Engineer: The target is a pentapeptide repeat-containing protein from Micromonospora: GGADRRGAHLLGVDLRRVDLRRANLRGALLIGADLRGADLSLADVTGADLRGADLRGADLRRTLFLHQTQLDAARGDAHTGLPQTLTRPAHWTALPLTPVRQPARSPARRGRRR

The starting binder is a nanobody, numbered sequentially like the target: QVQLQESGGGSVQPGGSLTLSCAASGYTFSVVIMGWFRQAPGKENEGVAAILSVGPSTTYADSVKGRFTISRDNAKDTVYLRMNSLKPEDTAIYYCASSRAFSLRRSKYDYWGQGTQVTVSS

The predicted pose of the binder on its target:
């Protein structure tokens, strides 16, 4: 058990493809953590801070107590598994509008609608 | 800012068991991944096992799988290595270490203990 540990400090930690099933992540600071491909089935994420966490390919379909605001603050993709009650944030799966032909220019640029 | 102290080493006969402990102190909120490494005489330091403090993830070197079990007690900031069915080739100095990546690669580990000797003699 980890019942007595305070919220874990996981800032920027590399947890790619790690088995986090049933993990106690209550109050965890997962800011910027790399969770690509991780399995979060039955993990408890109550109050966890997912700002900037990378959830691409992660499985959160059965993650417990996950809220929409936590997802909205994270990165993900079309392969991120989500509970049926939550909505995939638009900034995850938005396709770029027609690519800007490059170059040049610009740099500056950068632009364009994305 | 993290200090690690191993204990529990000693001598046993082949087939015997030992449990090693690694207590973390200092800024232990950042201690998320703990690993055990060993260095036998004339051999390179090798990863033995690692554990994640917030989930079920453990990993083991093939040479110890099925015989060694890594576990943790987060309330005590302590990680254990239970070693069963010990063989003479398990003779080594065992080190615990902490990391910010879940791996058996020693280059990923930032803080190291001083080591504890395990001797398995026939």
């Amino acid at each position: 058990g980890g019942a007595d540990r305070r919220g874990a400090h996981l800032l920027g930690v590399d947890l790619r493809r790690v088995d986090l099933r049933r993990a106690n992540l209550r109050g965890a600071l997962l800011i910027g953590a790399d969770l690509r491909g991780a399995d979060l089935s039955l993990a408890d994420v109550t109050g966890a801070d997912l700002r900037g966490a990378d959830l691409r390919g992660a499985d959160l379909r059965r993650t417990l107590f996950l809220h929409q605001t936590q997802l909205d603050a994270a990165r993900g993709d079309a392969h991120t598994g989500l509970p049926q009650t939550l909505t995939r944030p638009a900034h995850w799966t938005a396709l770029p509008l027609t690519p800007v032909r490059q170059p040049a220019r610009s740099p500056a640029r950068r632009g364009r609608r994305r | 800012q993290v200090q690690l102290q191993e204990s529990g080493g000693g001598s046993v006969q082949p087939g015997g068991s030992l449990t090693l402990s690694c207590a973390a102190s200092g800024y232990t909120f950042s201690v998320v991944i703990m690993g055990w490494f060993r260095q036998a005489p004339g051999k390179e330091n090798e990863g033995v096992a690692a554990i994640l403090s917030v989930g079920p993830s453990t990993t083991y070197a093939d040479s110890v799988k099925g015989r060694f079990t890594i576990s943790r007690d987060n309330a005590k900031d302590t990680v254990y290595l239970r070693m069963n069915s010990l063989k003479p080739e398990d003779t080594a100095i065992y080190y615990c270490a902490s990391s910010r990546a879940f791996s058996l690669r020693r280059s990923k580990y930032d803080y190291w203990g001083q080591g504890t000797q395990v001797t398995v003699s026939s």

Analyst: All structures and binding outcomes here are computer predictions, not measurements.

Engineer: Describe the change in predicted affinity from the binder mutations Phe29Tyr, Arg100Lys and Ala101Pro.

Analyst: It falls sharply, leaving no reliable pose. Originally, Phe29 rests on target His9, while in CDR3, Arg100 hydrogen-bonds to the backbone of target Leu11 and Asp14, and Ala101 touches Asp14. Proline may distort that loop.

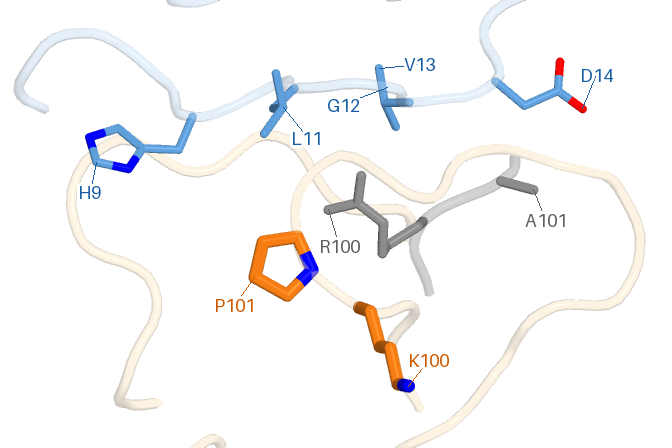
Arg100Lys and Ala101Pro overlaid on the earlier pose near target Leu11 and Asp14, with old side chains gray, new ones orange and target residues blue. Here and below, any dashes link polar atoms that lie close in one sampled model; the text follows the consensus of the predictions, so the two can differ.

Engineer: In what direction, if any, would Ser30Asn, Ile33Leu and Ala101Leu move predicted binding?

Analyst: Far downward, with no dependable placement. In CDR1, Ser30 and Ile33 only graze the target, so crowding by Leu101 at target Asp14 is one possible cause.

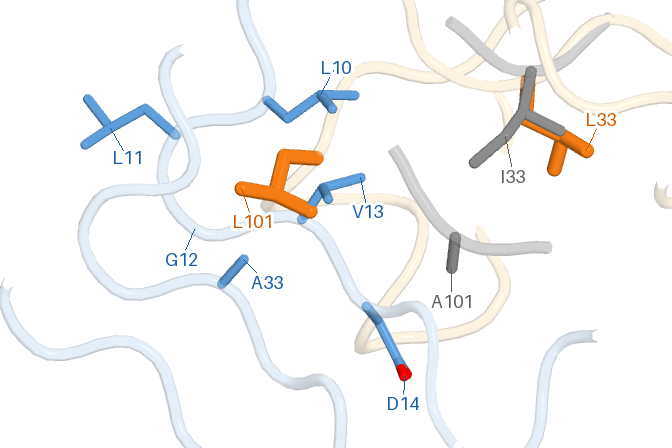
Ala101Leu and Ile33Leu overlaid on the earlier pose near target Val13 and Asp14.

Engineer: Is the Phe29Val, Gly55Tyr, Ala101Arg candidate predicted to bind worse?

Analyst: Yes, much worse, and its pose is uncertain. Valine offers target His9 less surface, while bulky residues replace small ones beside target Ala23 and Asp14.

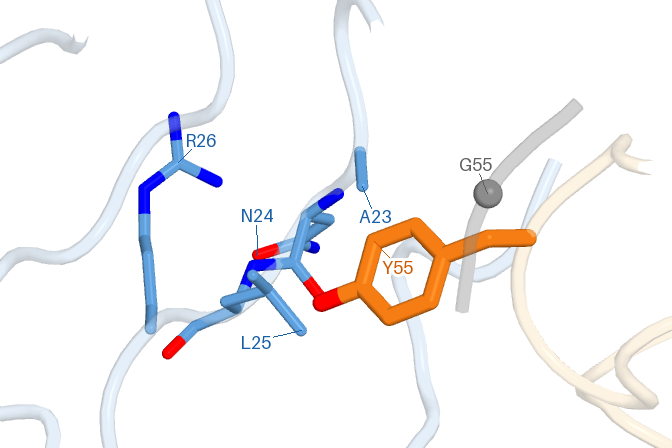
Gly55Tyr overlaid on the earlier pose near target Ala23 and Asn24.

Engineer: How does predicted affinity change with Val31Trp, Val54Asn and Arg100His?

Analyst: It drops steeply, without a trustworthy pose. Asparagine may suit target Leu25 less than CDR2's greasy Val54 does, and histidine lacks arginine's reach toward target Leu11.

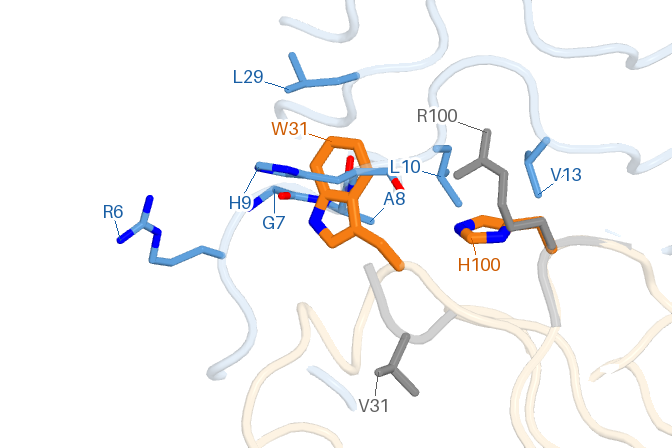
Arg100His and Val31Trp overlaid on the earlier pose near target His9 and Val13.

Engineer: Which way, if any, do Phe29His, Val32Ser and Ser53Arg move predicted binding?

Analyst: It stays about level. His29 preserves the contact with target His9, and Ser32 still touches target Leu10 while adding a hydrogen bond to His9's backbone. Arg53 finds no lasting partner, and Thr28 loses its backbone bond to target Arg5, perhaps offsetting the gain. The starting design remains the running best.

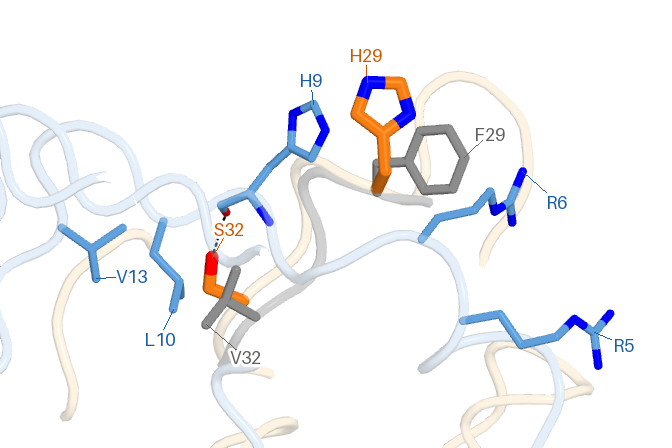
Phe29His and Val32Ser near target His9 and Leu10.

Engineer: Is the Ser53Phe, Val54Ile, Phe102Trp candidate expected to bind worse?

Analyst: No, better, and it becomes the running best. Ile54 trades target Leu25 for Leu10 and Leu20, suitably hydrophobic partners. Trp102 retains the contact with target Val18 and adds a backbone bond to target Asp14. Phe53 holds no steady contact. Ser30 gains a bond to target His9's backbone, though Thr28 releases target Arg5 and Leu52 leaves target Leu15. No single mutation can take the credit.

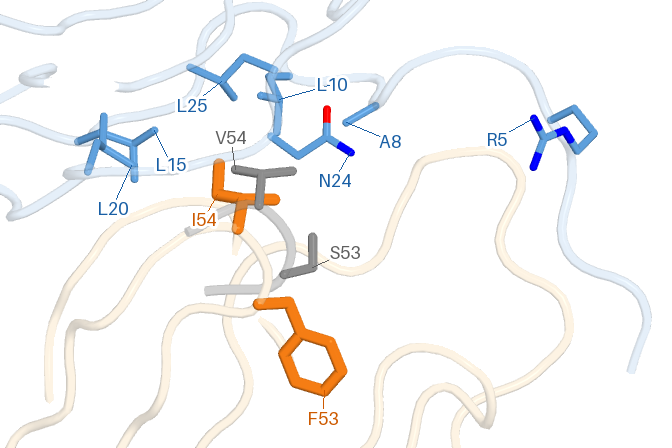
Val54Ile and Ser53Phe near target Arg5, Leu10 and Leu20.

Engineer: Describe the predicted effect of Val32Trp, Pro56Asn and Trp102Met on that running best.

Analyst: Affinity falls heavily, and no convincing pose emerges. Tryptophan may overfill Val32's place against target Leu10. The candidate also gives up Pro56's ring against target Asp19 and Leu20, and Trp102's against target Val18.

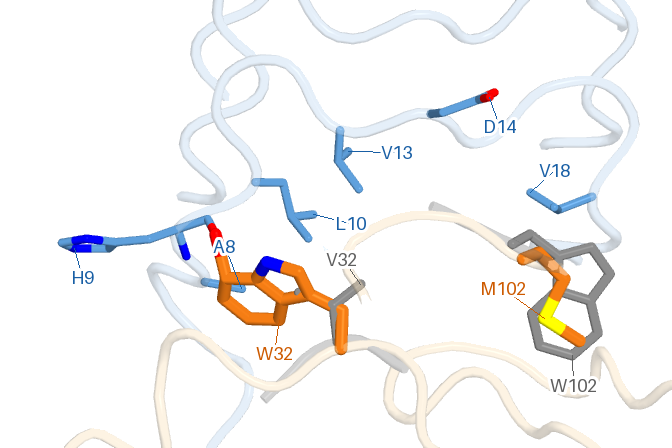
Val32Trp and Trp102Met near target Leu10 and Val18.

Engineer: Where would Pro56His, Arg100His and Ala101Tyr take predicted binding?

Analyst: Far down, with the pose unresolved. Arg100 and Ala101 lie along the target from Leu11 to Asp14, where two rings may fit poorly. Losing Pro56 could also matter.

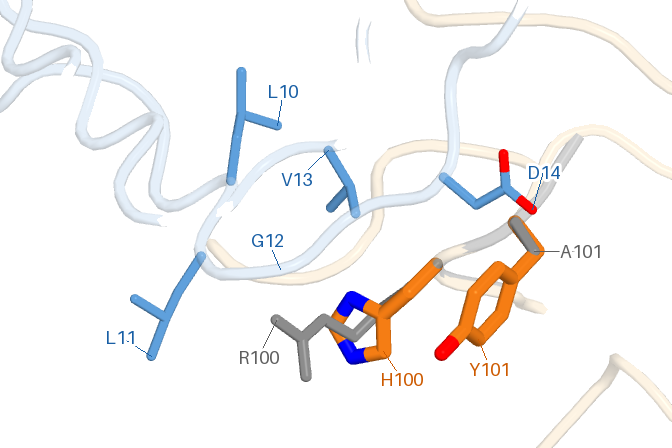
Arg100His and Ala101Tyr overlaid on the earlier pose near target Leu11 and Asp14.

Engineer: Does the Ser30Asp, Pro56Ile, Ala101Glu candidate bind worse in the predictions?

Analyst: Yes, far worse, with no credible pose. It replaces Ser30, which touches target Ala8 and bonds to His9's backbone, removes the proline, and puts an acid beside target Asp14, where repulsion is plausible.

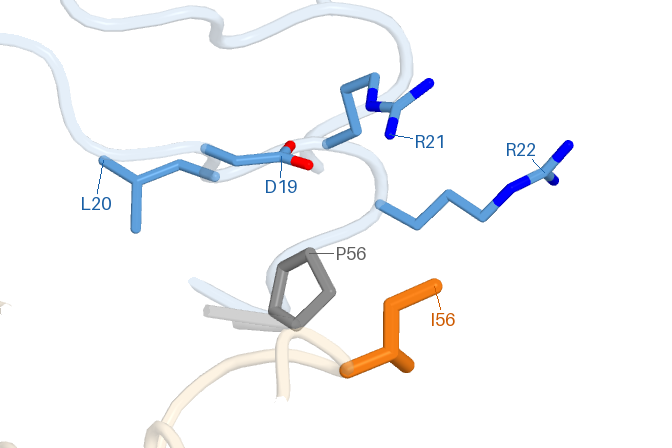
Pro56Ile near target Asp19 and Leu20.

Engineer: What happens to predicted affinity with Phe29Leu, Ser30Tyr and Gly55Ser?

Analyst: It rises, giving a new running best. Leu29 still leans on target His9 and now pairs backbones with it, while Tyr30 loses serine's bond there. Ser55 settles against target Leu20 and Ala23. Thr28 regains target Arg5, which Phe53 now touches too, and Ile54 pairs backbones with target Asn24. These gains seem to outweigh Ile54 leaving target Leu10 and Pro56 leaving target Asp19 and Leu20.

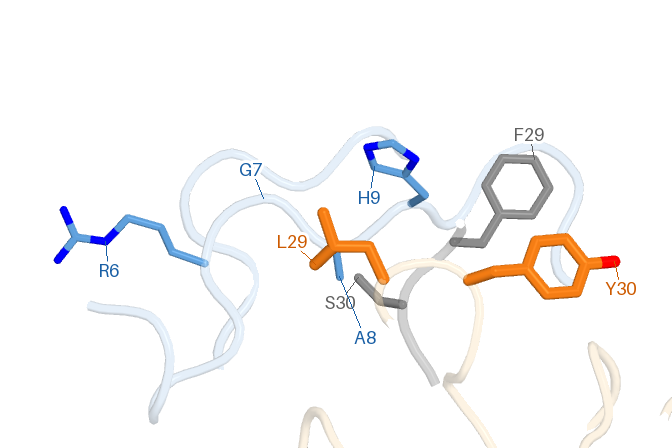
Phe29Leu and Ser30Tyr near target Ala8 and His9.

Engineer: In what direction, if any, do Ile33Thr, Phe53Ser and Ser57Asp shift modelled binding?

Analyst: Steeply downward, without a reliable pose. Ser57 hydrogen-bonds to target Asp19's backbone, and aspartate would bring like charges together, possibly the problem. Phe53's ring against target Arg5 also goes, while Ile33 only brushes target Leu15.

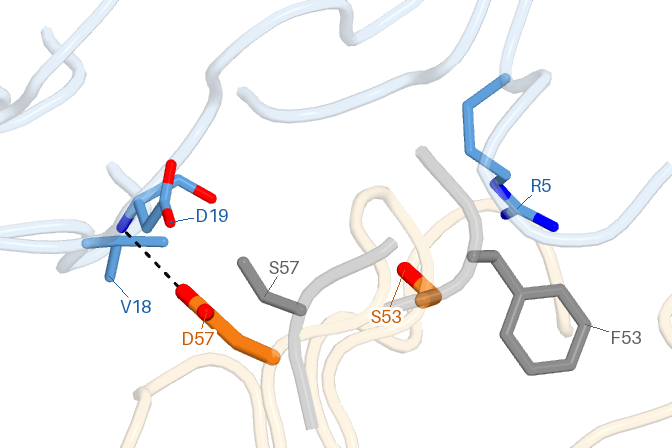
Ser57Asp and Phe53Ser near target Asp19 and Arg5.

Engineer: Is the Leu29Val, Tyr30Gly, Pro56Tyr candidate predicted to bind worse?

Analyst: Yes, much worse. Val29 touches target His9 but lacks the backbone bond, and Ile54 loses its own to target Asn24. Gly30 still skims His9, and Tyr56 has no stable partner. New contacts from Val32 to target Val13 and Leu52 to target Leu15 apparently cannot compensate.

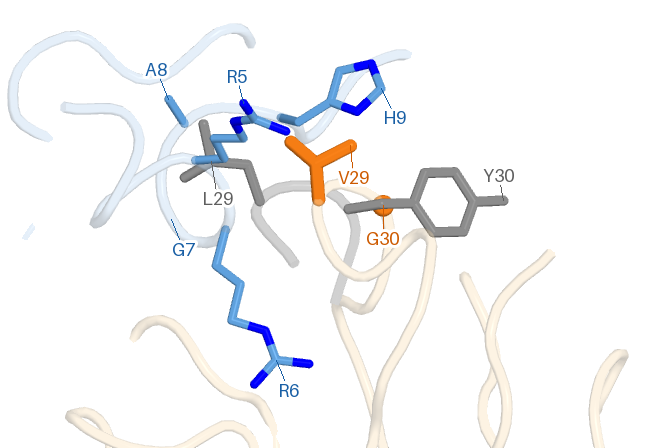
Leu29Val and Tyr30Gly near target Ala8 and His9.

Engineer: Describe how predicted affinity responds to Thr28Gln, Leu29Thr and Val31Ala.

Analyst: It falls, and the pose shifts. Positions 28 and 31 lose their backbone bonds to target Arg5, and Thr29 merely grazes target His9. Ile54 regains target Leu10, but CDR1's loosened grip probably matters more.

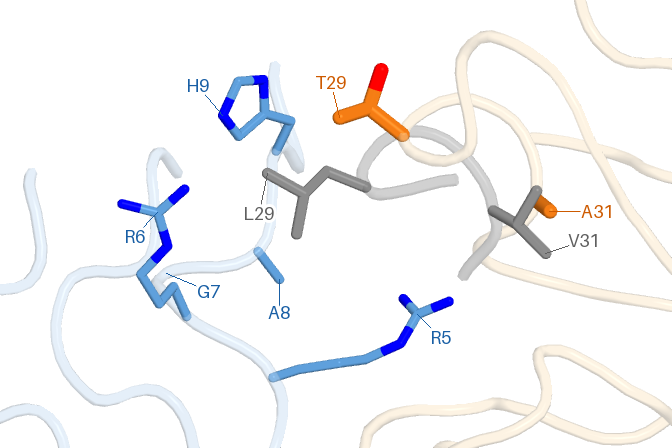
Leu29Thr and Val31Ala near target Arg5 and His9.

Engineer: Which way would Thr28Asp, Pro56Tyr and Ala101Val send predicted binding?

Analyst: Far downward, with no dependable pose. Branched valine may crowd target Asp14, but Thr28's bond to target Arg5 is also at stake, and Pro56, though only brushing target Arg21, may shape CDR2.

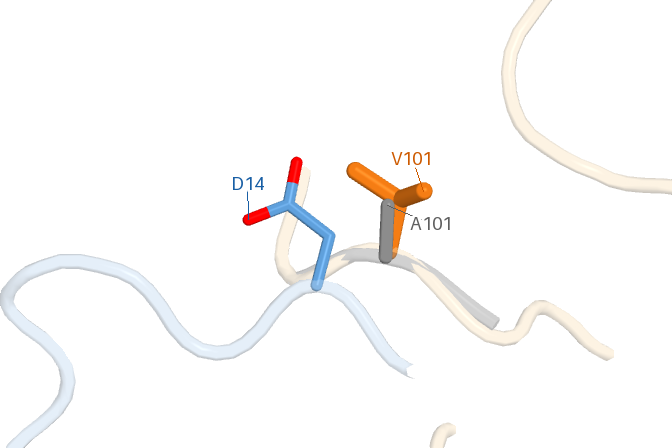
Ala101Val overlaid on the earlier pose near target Asp14.

Engineer: Is the Thr28Val, Phe53Ser, Lys108Arg candidate expected to bind worse?

Analyst: No, better, so it becomes the running best. In CDR3, Arg108 forms a salt bridge with target Asp14 where lysine had no steady contact, a likely benefit despite the like charge of nearby target Arg16. Val28 keeps the backbone bond to target Arg5, which needs no hydroxyl. Ser53 only brushes target Ala3 and Arg5, so phenylalanine seems dispensable.

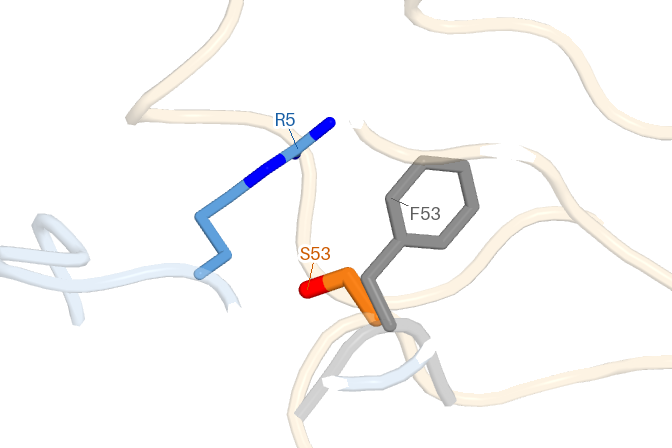
Phe53Ser near target Arg5.

Engineer: How does computed affinity change with Ala101His, Trp102His and Arg108Lys?

Analyst: It falls. Target Asp14 loses the salt bridge, its contact with position 101, and its backbone bonds to positions 100 and 102, although His102 still meets target Val18. Val31 and Val32 also release target Arg5 and Leu10. Small gains elsewhere, including Pro56 against target Arg22, appear insufficient.

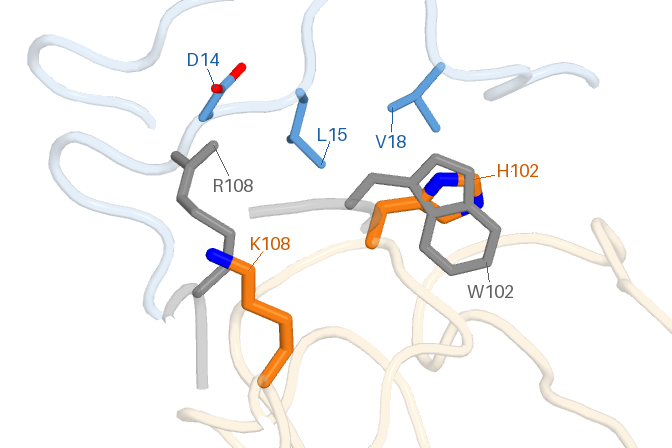
Trp102His and Arg108Lys near target Asp14 and Val18.

Engineer: Where do Tyr27Phe, Leu29Trp and Tyr30Phe move predicted binding?

Analyst: Downward. Phe27 lacks tyrosine's hydroxyl and loses the hydrogen bond to target His9. Trp29 touches His9 without the backbone pairing, and Phe30 has no steady contact. Target Arg5 loses position 29, Val31 and framework Asn74, suggesting that CDR1 sits less snugly.

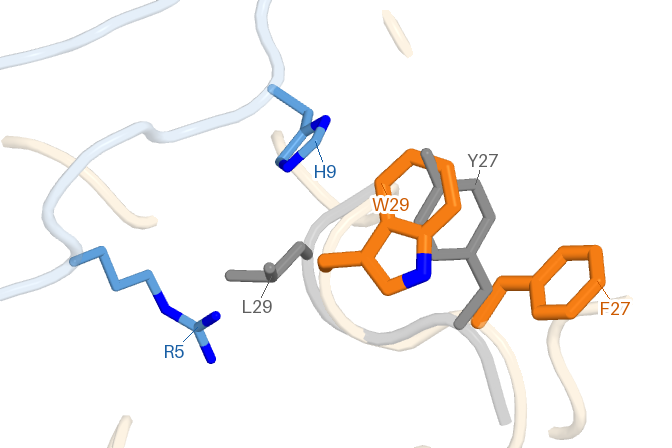
Leu29Trp and Tyr27Phe near target Arg5 and His9, with the old binder overlaid on the new pose.

Engineer: Which design is best overall?

Analyst: The one carrying Thr28Val, Phe29Leu, Ser30Tyr, Val54Ile, Gly55Ser, Phe102Trp and Lys108Arg, with position 53 back to serine. It has a confidently modelled interface and is predicted to bind far better than the start: QVQLQESGGGSVQPGGSLTLSCAASGYVLYVVIMGWFRQAPGKENEGVAAILSISPSTTYADSVKGRFTISRDNAKDTVYLRMNSLKPEDTAIYYCASSRAWSLRRSRYDYWGQGTQVTVSS

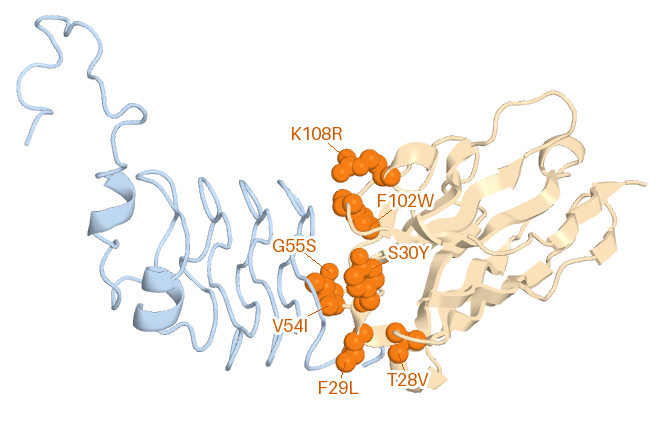
The final complex, with the target pale blue, the binder pale orange and side chains that differ from the start as orange spheres.

Engineer: What does this target want from a binder?

Analyst: The predictions favor backbone hydrogen bonding along its loops, supported by well-fitted side chains. In CDR1, that means Tyr27's hydroxyl and Leu29 at target His9, valines 28 and 31 bonding through backbone to target Arg5, and a modest side chain at 32 against target Leu10. Framework Asp77 supplies a salt bridge to Arg5.

In CDR2, they favor Ile54 pairing backbones with target Asn24, small serines at 55 and 57 beside target Ala23 and Asp19, and keeping Pro56. In CDR3, they favor surrounding target Asp14 with long, basic Arg100 and Arg108, small Ala101 and aromatic Trp102, which also covers target Val18.

Avoid enlarging Ala101, replacing Arg100 or Pro56, or placing acids beside the target's aspartates. Every such candidate loses predicted affinity, though mutations always come in groups, so each position's role is an inference.